Our target is cellulose synthase from Croceicoccus, possibly just one domain of it.

Target sequence: MMNSAYNTVEADGSVFGPVDEHFTAETVQFMLEMVIEQIRASASADQTHGFFVATGRRMAALAQLGDLSNVDDIQLTLNIVWNRMRLGAVNFELDDHGLDIVHAGLPSRESGASEAIVNAIPAILEGAYSAWLESLAQKGAPLRTWVVSHSGSRLELRHAP

Starting minibinder: MKDFIDFDGTPEAFQELYDSLTVIEKIVEKSETEEERELVLALAREMKEVLLEWFKKNKKEKQ

The two are predicted to dock like this:
Amino acid sequence: MMNSAYNTVEADGSVFGPVDEHFTAETVQFMLEMVIEQIRASASADQTHGFFVATGRRMAALAQLGDLSNVDDIQLTLNIVWNRMRLGAVNFELDDHGLDIVHAGLPSRESGASEAIVNAIPAILEGAYSAWLESLAQKGAPLRTWVVSHSGSRLELRHAP
Amino acid sequence: MKDFIDFDGTPEAFQELYDSLTVIEKIVEKSETEEERELVLALAREMKEVLLEWFKKNKKEKQ
């Protein structure tokens, strides 16, 4: 006997069909995957990348770095944010020419994460780290942030000239 | 690095995406036990804001 009542959510104008009363974690991941795939169907690869970078830049505003000037303090602050979001952790490695950003513990196919989310993470984090590091380097230095590699649950970025 | 705001898409397509993200947001907000709730909400909300910025720019260019 099924006597469950789900709150019906309006689907007017969305890519989803009738919004059913059923709700699970797999359903939410599937819905997000469908939205991401629709974005890719509606735009070029470059434009889709730009969309995720822009999303990441906006997400950086959720974690204000304020007056922090020490790399270790910034890392600690960001890791509180990453832990809350279940997005792993970051380690910064400073060298003579720039900063290596090593982000580990990310959702991966091995951990059962949605393929759409896994594939979007590099551009999203590129945007987030770009925004944060630009906010700290106000002296006009022309530094850029870019993805170096992405394998499994690990993403490496570089911030340098 | 390409800025999404320069993306040449249709307003109808982006409205559909915006509405879809709203559905996701509402579903996740009602699920107090959804794992990764914070990530999904952040993604959905910020993606909606990116779409909104594109929509505003596209309306100004057509006026």

The structures and binding outcomes here are all predictions, with no affinity measurement behind them.

## Variant 1

We began with Leu21Arg, Glu34Ala and Met47Gln in the binder. Leu21, in its first helix, had touched the target's Val35, and Glu34, in a loop, Ala25. Met47, in the second helix, had rested on Phe51, Phe52 and Thr55.

Together these substitutions were expected to reduce affinity sharply, and no reliable complex emerged. Putting polar groups against greasy surfaces was a plausible cause, since they give up water without gaining partners.

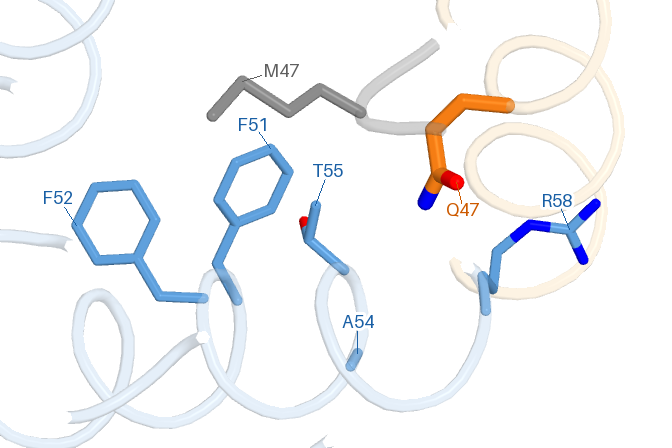
Met47Gln laid onto the earlier pose by the target's Phe51, Phe52 and Thr55, with the old side chain gray, the new orange and target residues blue. Each close-up shows one of several predicted models, with close polar atoms joined by dashes; some don't hold up in repeat predictions, and the text doesn't count them.

## Variant 2

Next came Phe7Gln and Leu51Met. Phe7, in the binder's opening loop, had lain across the target's Ser42, Ala43 and Gln47, while Leu51, in the second helix, met Phe51.

The pair was expected to reduce affinity. Met51 kept Phe51 and added the target's Ile39, but Gln7 retained only Gln47. Losing the ring's broad surface may have outweighed the methionine's reach.

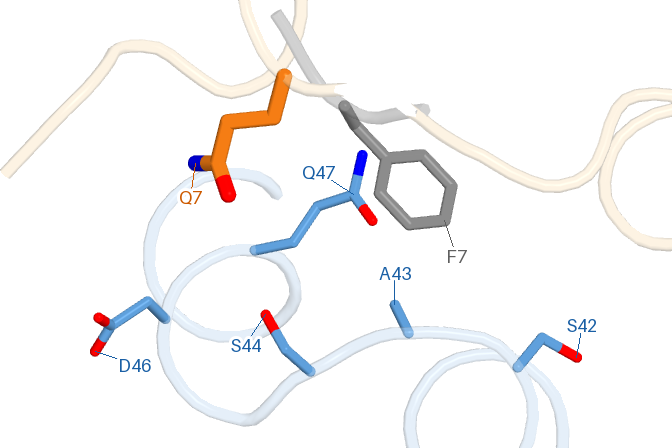
Phe7Gln beside the target's Ser42, Ala43 and Gln47.

## Variant 3

Now take Glu16Gln with Glu38Pro. Glu16, in the first helix, had sat against the target's Ser14 and Val15. Glu38, at the start of the second, had only grazed Arg84 and Met85.

This variant was expected to enhance affinity and became the best design so far, the base for further substitutions. Gln16 kept the same partners, Pro38 settled on Met85, and the binder's Val40, Leu43 and Met47 all reached the target's Leu32. Proline suits a helix's first turn and may have steadied it, though removing negative charge could also have helped.

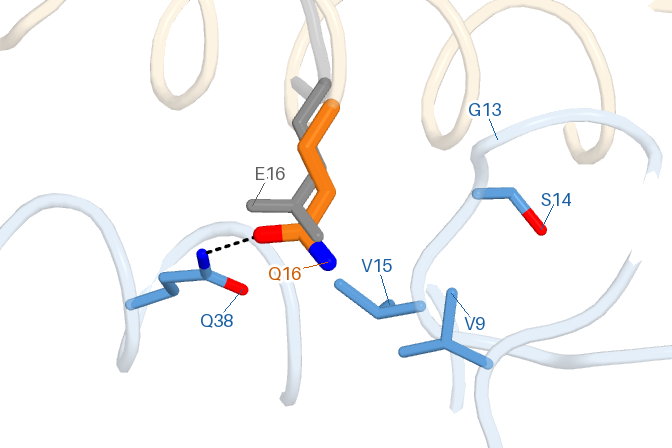
Glu16Gln next to the target's Ser14 and Val15.

## Variant 4

Here the substitutions were Ile24Val, Glu46Ile and Val50Gln. Ile24, in the first helix, had covered the target's Phe16, Met31 and Leu32. In the second, Glu46 had touched Met59 and formed a salt bridge with Arg58, and Val50 had met Phe51, Ala54, Thr55 and Arg58.

A large reduction in affinity was expected, with no dependable pose. Less hydrophobic bulk, a missing charge pair and a polar replacement for valine could each have contributed.

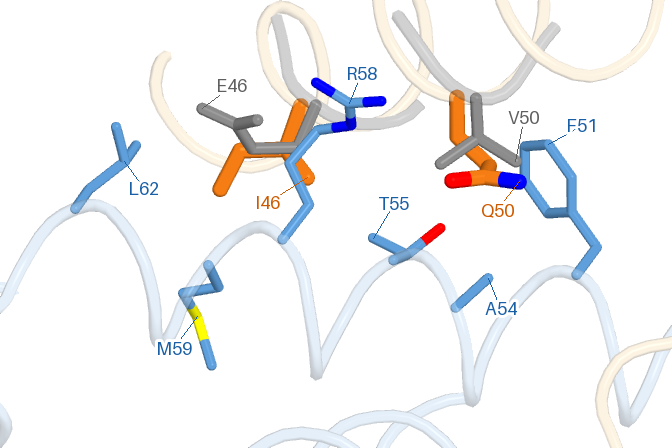
Glu46Ile and Val50Gln near the target's Phe51, Thr55, Arg58 and Met59.

## Variant 5

Consider Ile5Phe and Ser20Gly. Ile5, in the opening loop, had touched the target's Phe51. Ser20, in the first helix, had nestled against Ser14 and Phe16 and hydrogen-bonded to the backbone of Val15.

We saw a predicted reduction in affinity. Phe5 merely brushed the target's Gln47, Gly20 made no lasting contact, and the binder's Gln16, Asp19 and Ile24 lost contacts with the target loop that carries Val15. Serine's hydroxyl probably helped hold that loop.

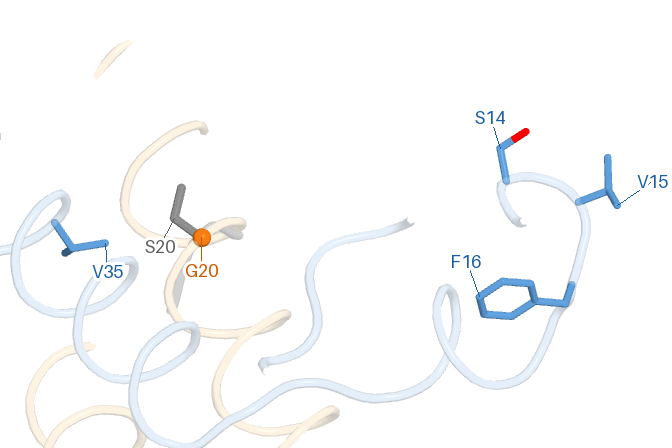
Ser20Gly beside the target's Ser14, Val15 and Phe16.

## Variant 6

Val23Phe came with Leu43His and Glu49Asp. Val23, in the first helix, had leaned on the target's Phe16. Along the second, Leu43 had touched Leu32 and Met59, and Glu49 had touched Arg58.

Affinity was expected to fall steeply, and the binder could not be placed with confidence. Phenylalanine may have crowded the target's loop, or polar histidine may have suited leucine's oily surroundings poorly.

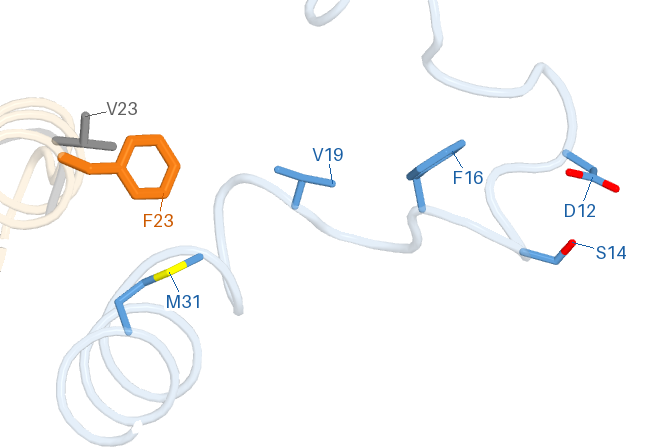
Val23Phe near the target's Phe16, Val19 and Met31.

## Variant 7

Then came Lys30Glu, Leu39Pro and Glu46Leu. Lys30, in the first helix, had formed a salt bridge with the target's Glu21. In the second, Leu39 had touched Met85 and Leu87, and Glu46 had paired with Arg58 beside Met59.

This combination was expected to reduce affinity greatly. Glu30 lost steady contact, Pro39 kept only Met85, and Leu46 retained its neighbours without the salt bridge. The binder's Glu49 paired with Arg58 instead, which apparently could not offset the losses, including Ser20's hydrogen bond.

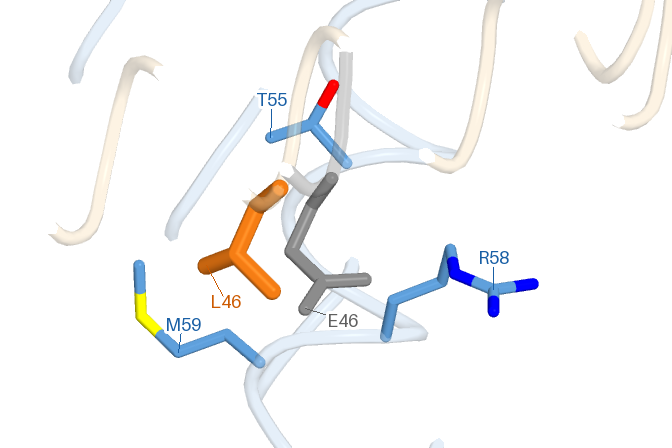
Glu46Leu against the target's Arg58 and Met59.

## Variant 8

What about Ile24Tyr and Val40Tyr? Ile24 had contacted the target's Phe16, Met31 and Leu32, and Val40, in the second helix, Val28 and Leu32.

The tyrosines were expected to reduce affinity, and the pose shifted. Tyr24 exchanged Phe16 for Val28, while Tyr40 left Leu32 and hydrogen-bonded to the target's Gln29. The binder's Ser20 lost its bond to Val15. Despite new hydrogen bonds, the rings were probably too bulky for the original fit.

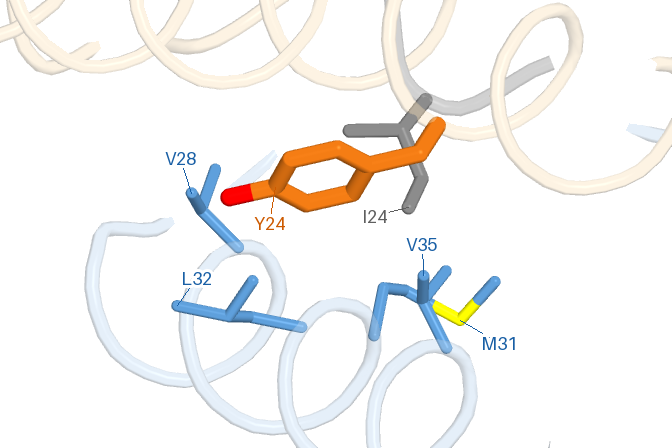
Ile24Tyr by the target's Val28, Met31 and Leu32, with the old binder laid onto the new pose.

## Variant 9

Ile5Phe returned, now with Leu17Phe and Val28Ile. Ile5 had touched the target's Phe51. In the first helix, Leu17 had met Gln38 and Ile39, and the binder's Val28 faced the target's own Val28.

These were expected to enhance affinity, and all were carried forward. Phe17 extended to Ser42, Ile28 kept its partner, and the binder's Ile24 and Ile27 gained the target's Val28 and Thr24, respectively. Phe5 had no stable contact and Lys30 lost its salt bridge, so fuller packing along the first helix seemed the likeliest explanation.

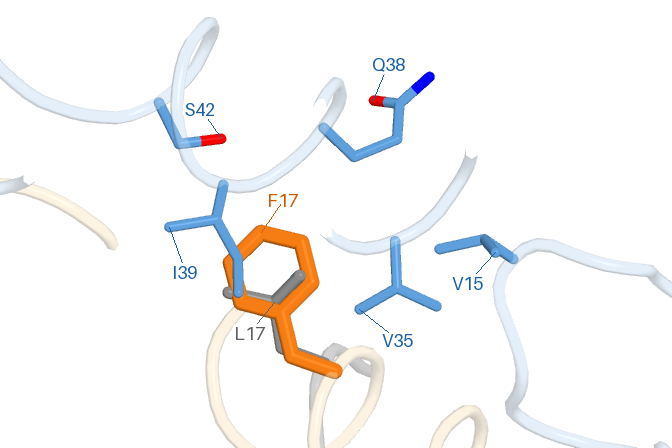
Leu17Phe against the target's Gln38, Ile39 and Ser42.

## Variant 10

We turn to Leu21Phe, Thr33Met and Arg37Leu. Leu21 had touched the target's Val35. Between the binder's helices, Thr33 had skimmed Ala25 and Arg37 had rested on Val28.

Expected affinity was essentially unchanged, so the best design so far stayed. Phe21 added Leu32 and Ile39, Met33 met Thr24 and Ala25, and Leu37 added Ala25. However, the binder's Ser20, Ile24 and Ile27 lost contacts, perhaps cancelling those gains.

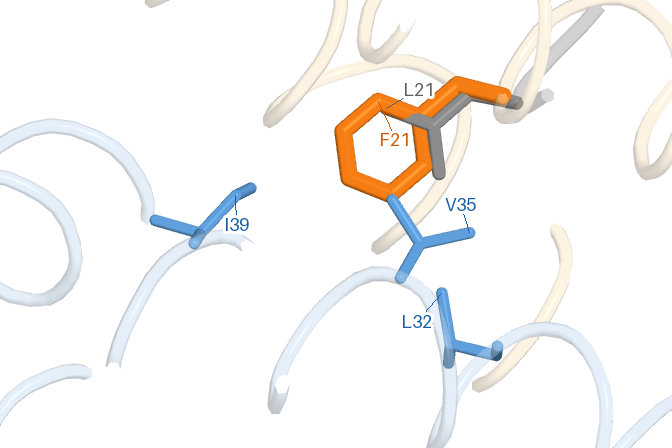
Leu21Phe among the target's Leu32, Val35 and Ile39.

## Variant 11

Next were Gln16Asn and Val40Leu. Gln16 had touched the target's Ser14 and Val15, hydrogen-bonding to the Ser14 backbone. Val40 had sat among Val28, Gln29 and Leu32.

For this pair, reduced affinity was expected. Asn16 made no steady contact, probably being too short. Leu40 kept Val28 but traded Gln29 and Leu32 for Ala25, suggesting that valine's compact shape fitted better.

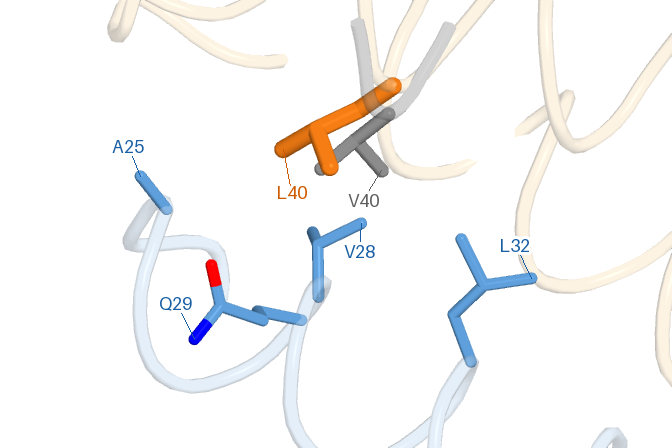
Val40Leu near the target's Ala25, Val28, Gln29 and Leu32.

## Variant 12

Now look at Asp8Glu and Lys26Gln. Asp8, in the opening loop, had scarcely reached the target's Gln47, and Lys26, in the first helix, had touched Val9.

Enhanced affinity was expected, making this the best design so far. Both new residues behaved like the old ones, so their own contacts did not explain it. The opening loop may have settled better: Phe4 gained the target's Gln47, Phe5 gained Ala54, and Phe7 exchanged Ala43 for Asp46.

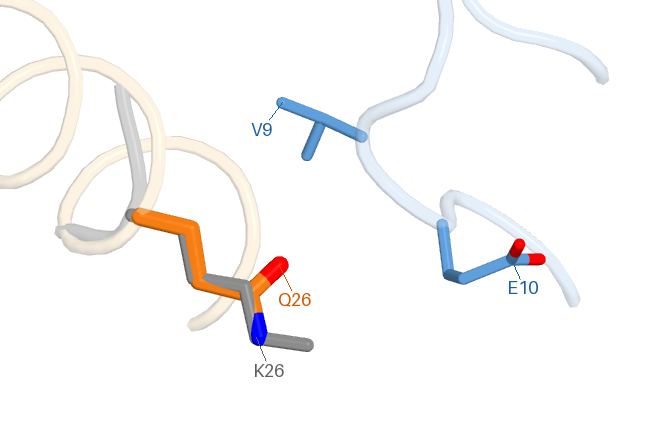
Lys26Gln beside the target's Val9 and Glu10.

## Variant 13

This variant joined Phe4Tyr to Leu21Phe. Phe4, in the opening loop, had lain on the target's Gln47, Gly50 and Phe51, and Leu21 on Val35.

It was expected to reduce affinity. Phe21 again added Leu32 and Ile39, but Tyr4 lost stable contact, and the binder's Phe5 and Phe7 changed partners. Since Phe21 had appeared in a neutral variant, suspicion fell on tyrosine's hydroxyl, which may have fitted this surface poorly.

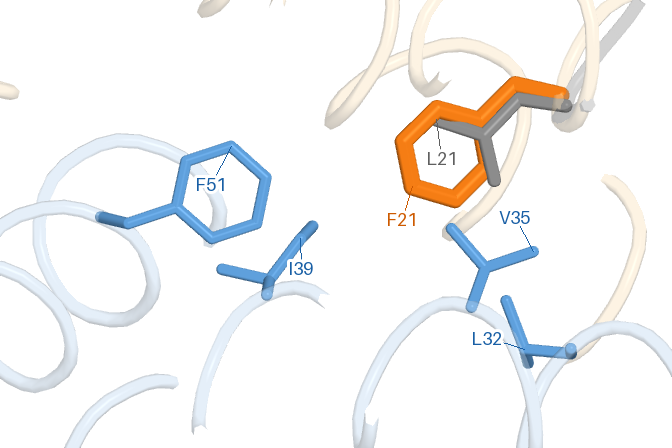
Leu21Phe with the target's Leu32, Val35, Ile39 and Phe51.

## Variant 14

Here we had Phe7Leu and Arg37Leu. Phe7 had touched the target's Asp46 and Gln47. Arg37 had rested on Val28 and hydrogen-bonded to the backbone of Ala25.

The expected effect was a reduction in affinity. Leu7 kept only Gln47, while Leu37 touched Ala25 and Val28 but could not supply the side-chain hydrogen bond. Either loss might have mattered, and the binder's Phe5 and Ile27 also shed contacts.

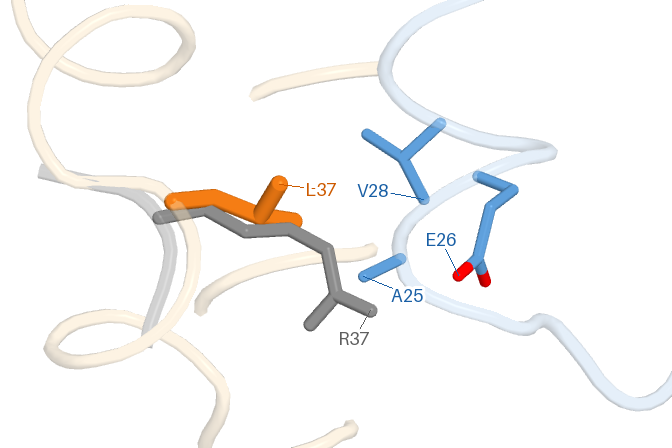
Arg37Leu next to the target's Ala25 and Val28.

## Variant 15

Take Thr10Asp, Leu21Phe and Glu46Lys. Thr10, just before the first helix, had brushed the target's Ser42. Leu21 had touched Val35, and Glu46 had met Met59 and paired with Arg58.

The set was expected to reduce affinity severely and gave no trustworthy pose. Lysine would have faced a like charge in Arg58, a likely contributor. Every variant replacing Glu46 had fared far worse, though each carried other substitutions.

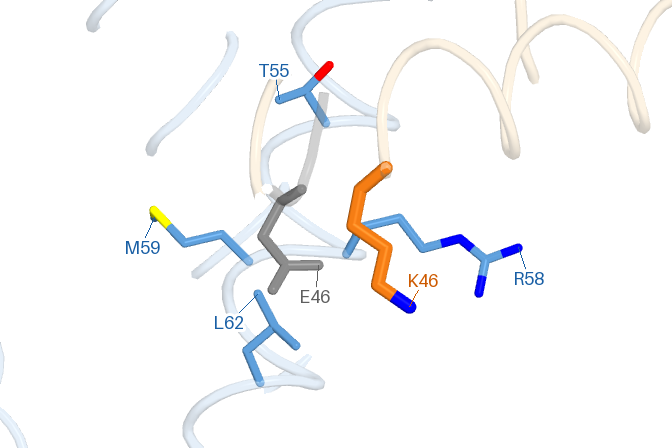
Glu46Lys near the target's Arg58 and Met59.

## Variant 16

Phe7Leu appeared again, with Ser31Lys. Phe7 had contacted the target's Asp46 and Gln47, while Ser31, late in the first helix, had hardly touched Tyr6 and Ala25.

Affinity was expected to decline. Lys31 reached the target's Glu21 and His22 and hydrogen-bonded to the backbones of Glu21 and Phe23. Yet Leu7 made no lasting contact, and the binder's Phe4 and Phe5 each lost a partner. The ring at position 7 probably helped seat the whole loop.

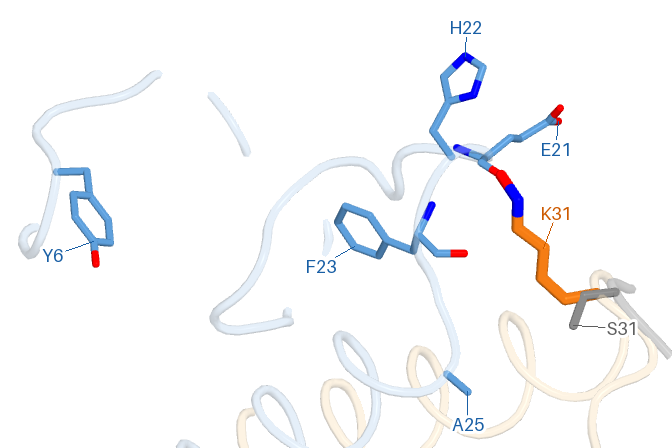
Ser31Lys beside the target's Glu21, His22 and Phe23.

## Variant 17

Then there were Phe4Tyr and Val40Thr. Phe4 had covered the target's Gln47, Gly50 and Phe51, and Val40 had touched Val28, Gln29 and Leu32.

A major reduction in affinity was expected. Tyr4 retained only Gly50, Thr40 only Leu32, and the opening loop rearranged its contacts. Threonine nearly matches valine's shape, so polarity, rather than size, was the probable difficulty there.

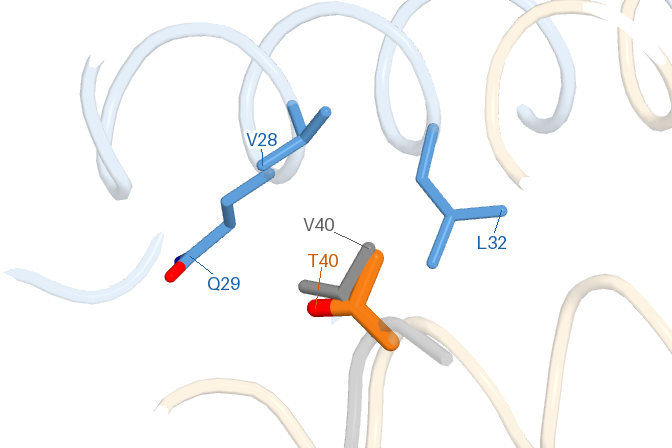
Val40Thr by the target's Val28, Gln29 and Leu32.

## Variant 18

We come to Ile28Phe and Met47Ile. Ile28 had faced the target's Val28, and Met47 had reached Ile36, Phe51, Phe52 and Thr55.

These were expected to reduce affinity substantially. Phe28 found no additional partner, Ile47 lost Thr55, and the binder's Phe5, Phe7 and Phe17 each lost a contact. Methionine's long, flexible chain may have fitted where branched isoleucine could not, although the larger residue at 28 could also have disturbed the fit.

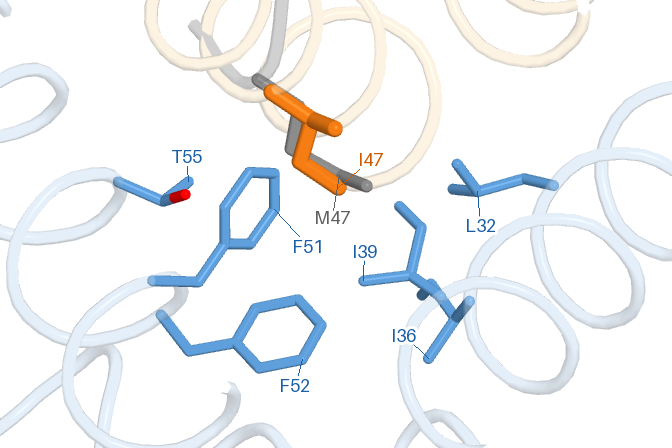
Met47Ile among the target's Ile36, Phe51, Phe52 and Thr55.

## The best design and what this target wants

Variant 12 was the best overall, carrying Ile5Phe, Asp8Glu, Glu16Gln, Leu17Phe, Lys26Gln, Val28Ile and Glu38Pro. Its interface was confidently modelled, and it was expected to enhance affinity greatly over the start.

Final sequence: MKDFFDFEGTPEAFQQFYDSLTVIEQIIEKSETEEERPLVLALAREMKEVLLEWFKKNKKEKQ

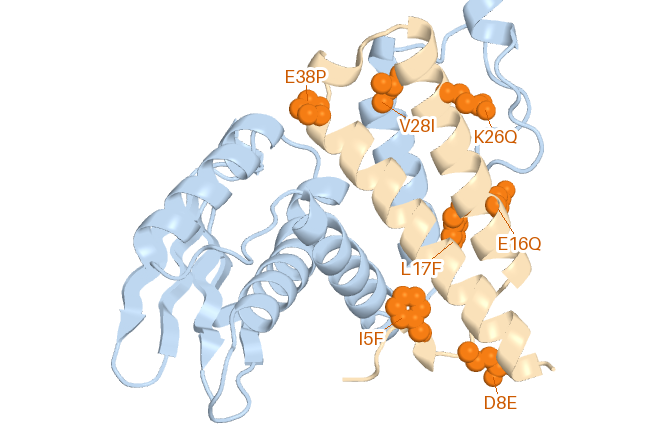
The final complex, with the target pale blue, the binder pale orange and side chains that differ from the start as orange spheres.

Because substitutions always came in groups, the lessons for single positions were inferences. The predictions favored a closely fitted hydrophobic core: the binder's Ile24, Ile28, Val40 and Leu43 over the target's Val28, Met31 and Leu32, with Met47 and Val50 around Phe51 and Thr55. They also favored the binder's Phe17 by the target's Ile39, a nonpolar residue at 21 by Val35, Pro38 by Met85, and phenylalanines at 4 and 7 near Gln47.

Around that core, they favored polar side chains of the right reach: the binder's Gln16 and Ser20 bonding to the backbone of the target's Ser14 and Val15, and an acidic Glu46 opposite Arg58. They argued against polar groups in the core, aromatic rings at 24, 28 or 40, tyrosine at 4, smaller residues at 7, and giving up the negative charge at 46.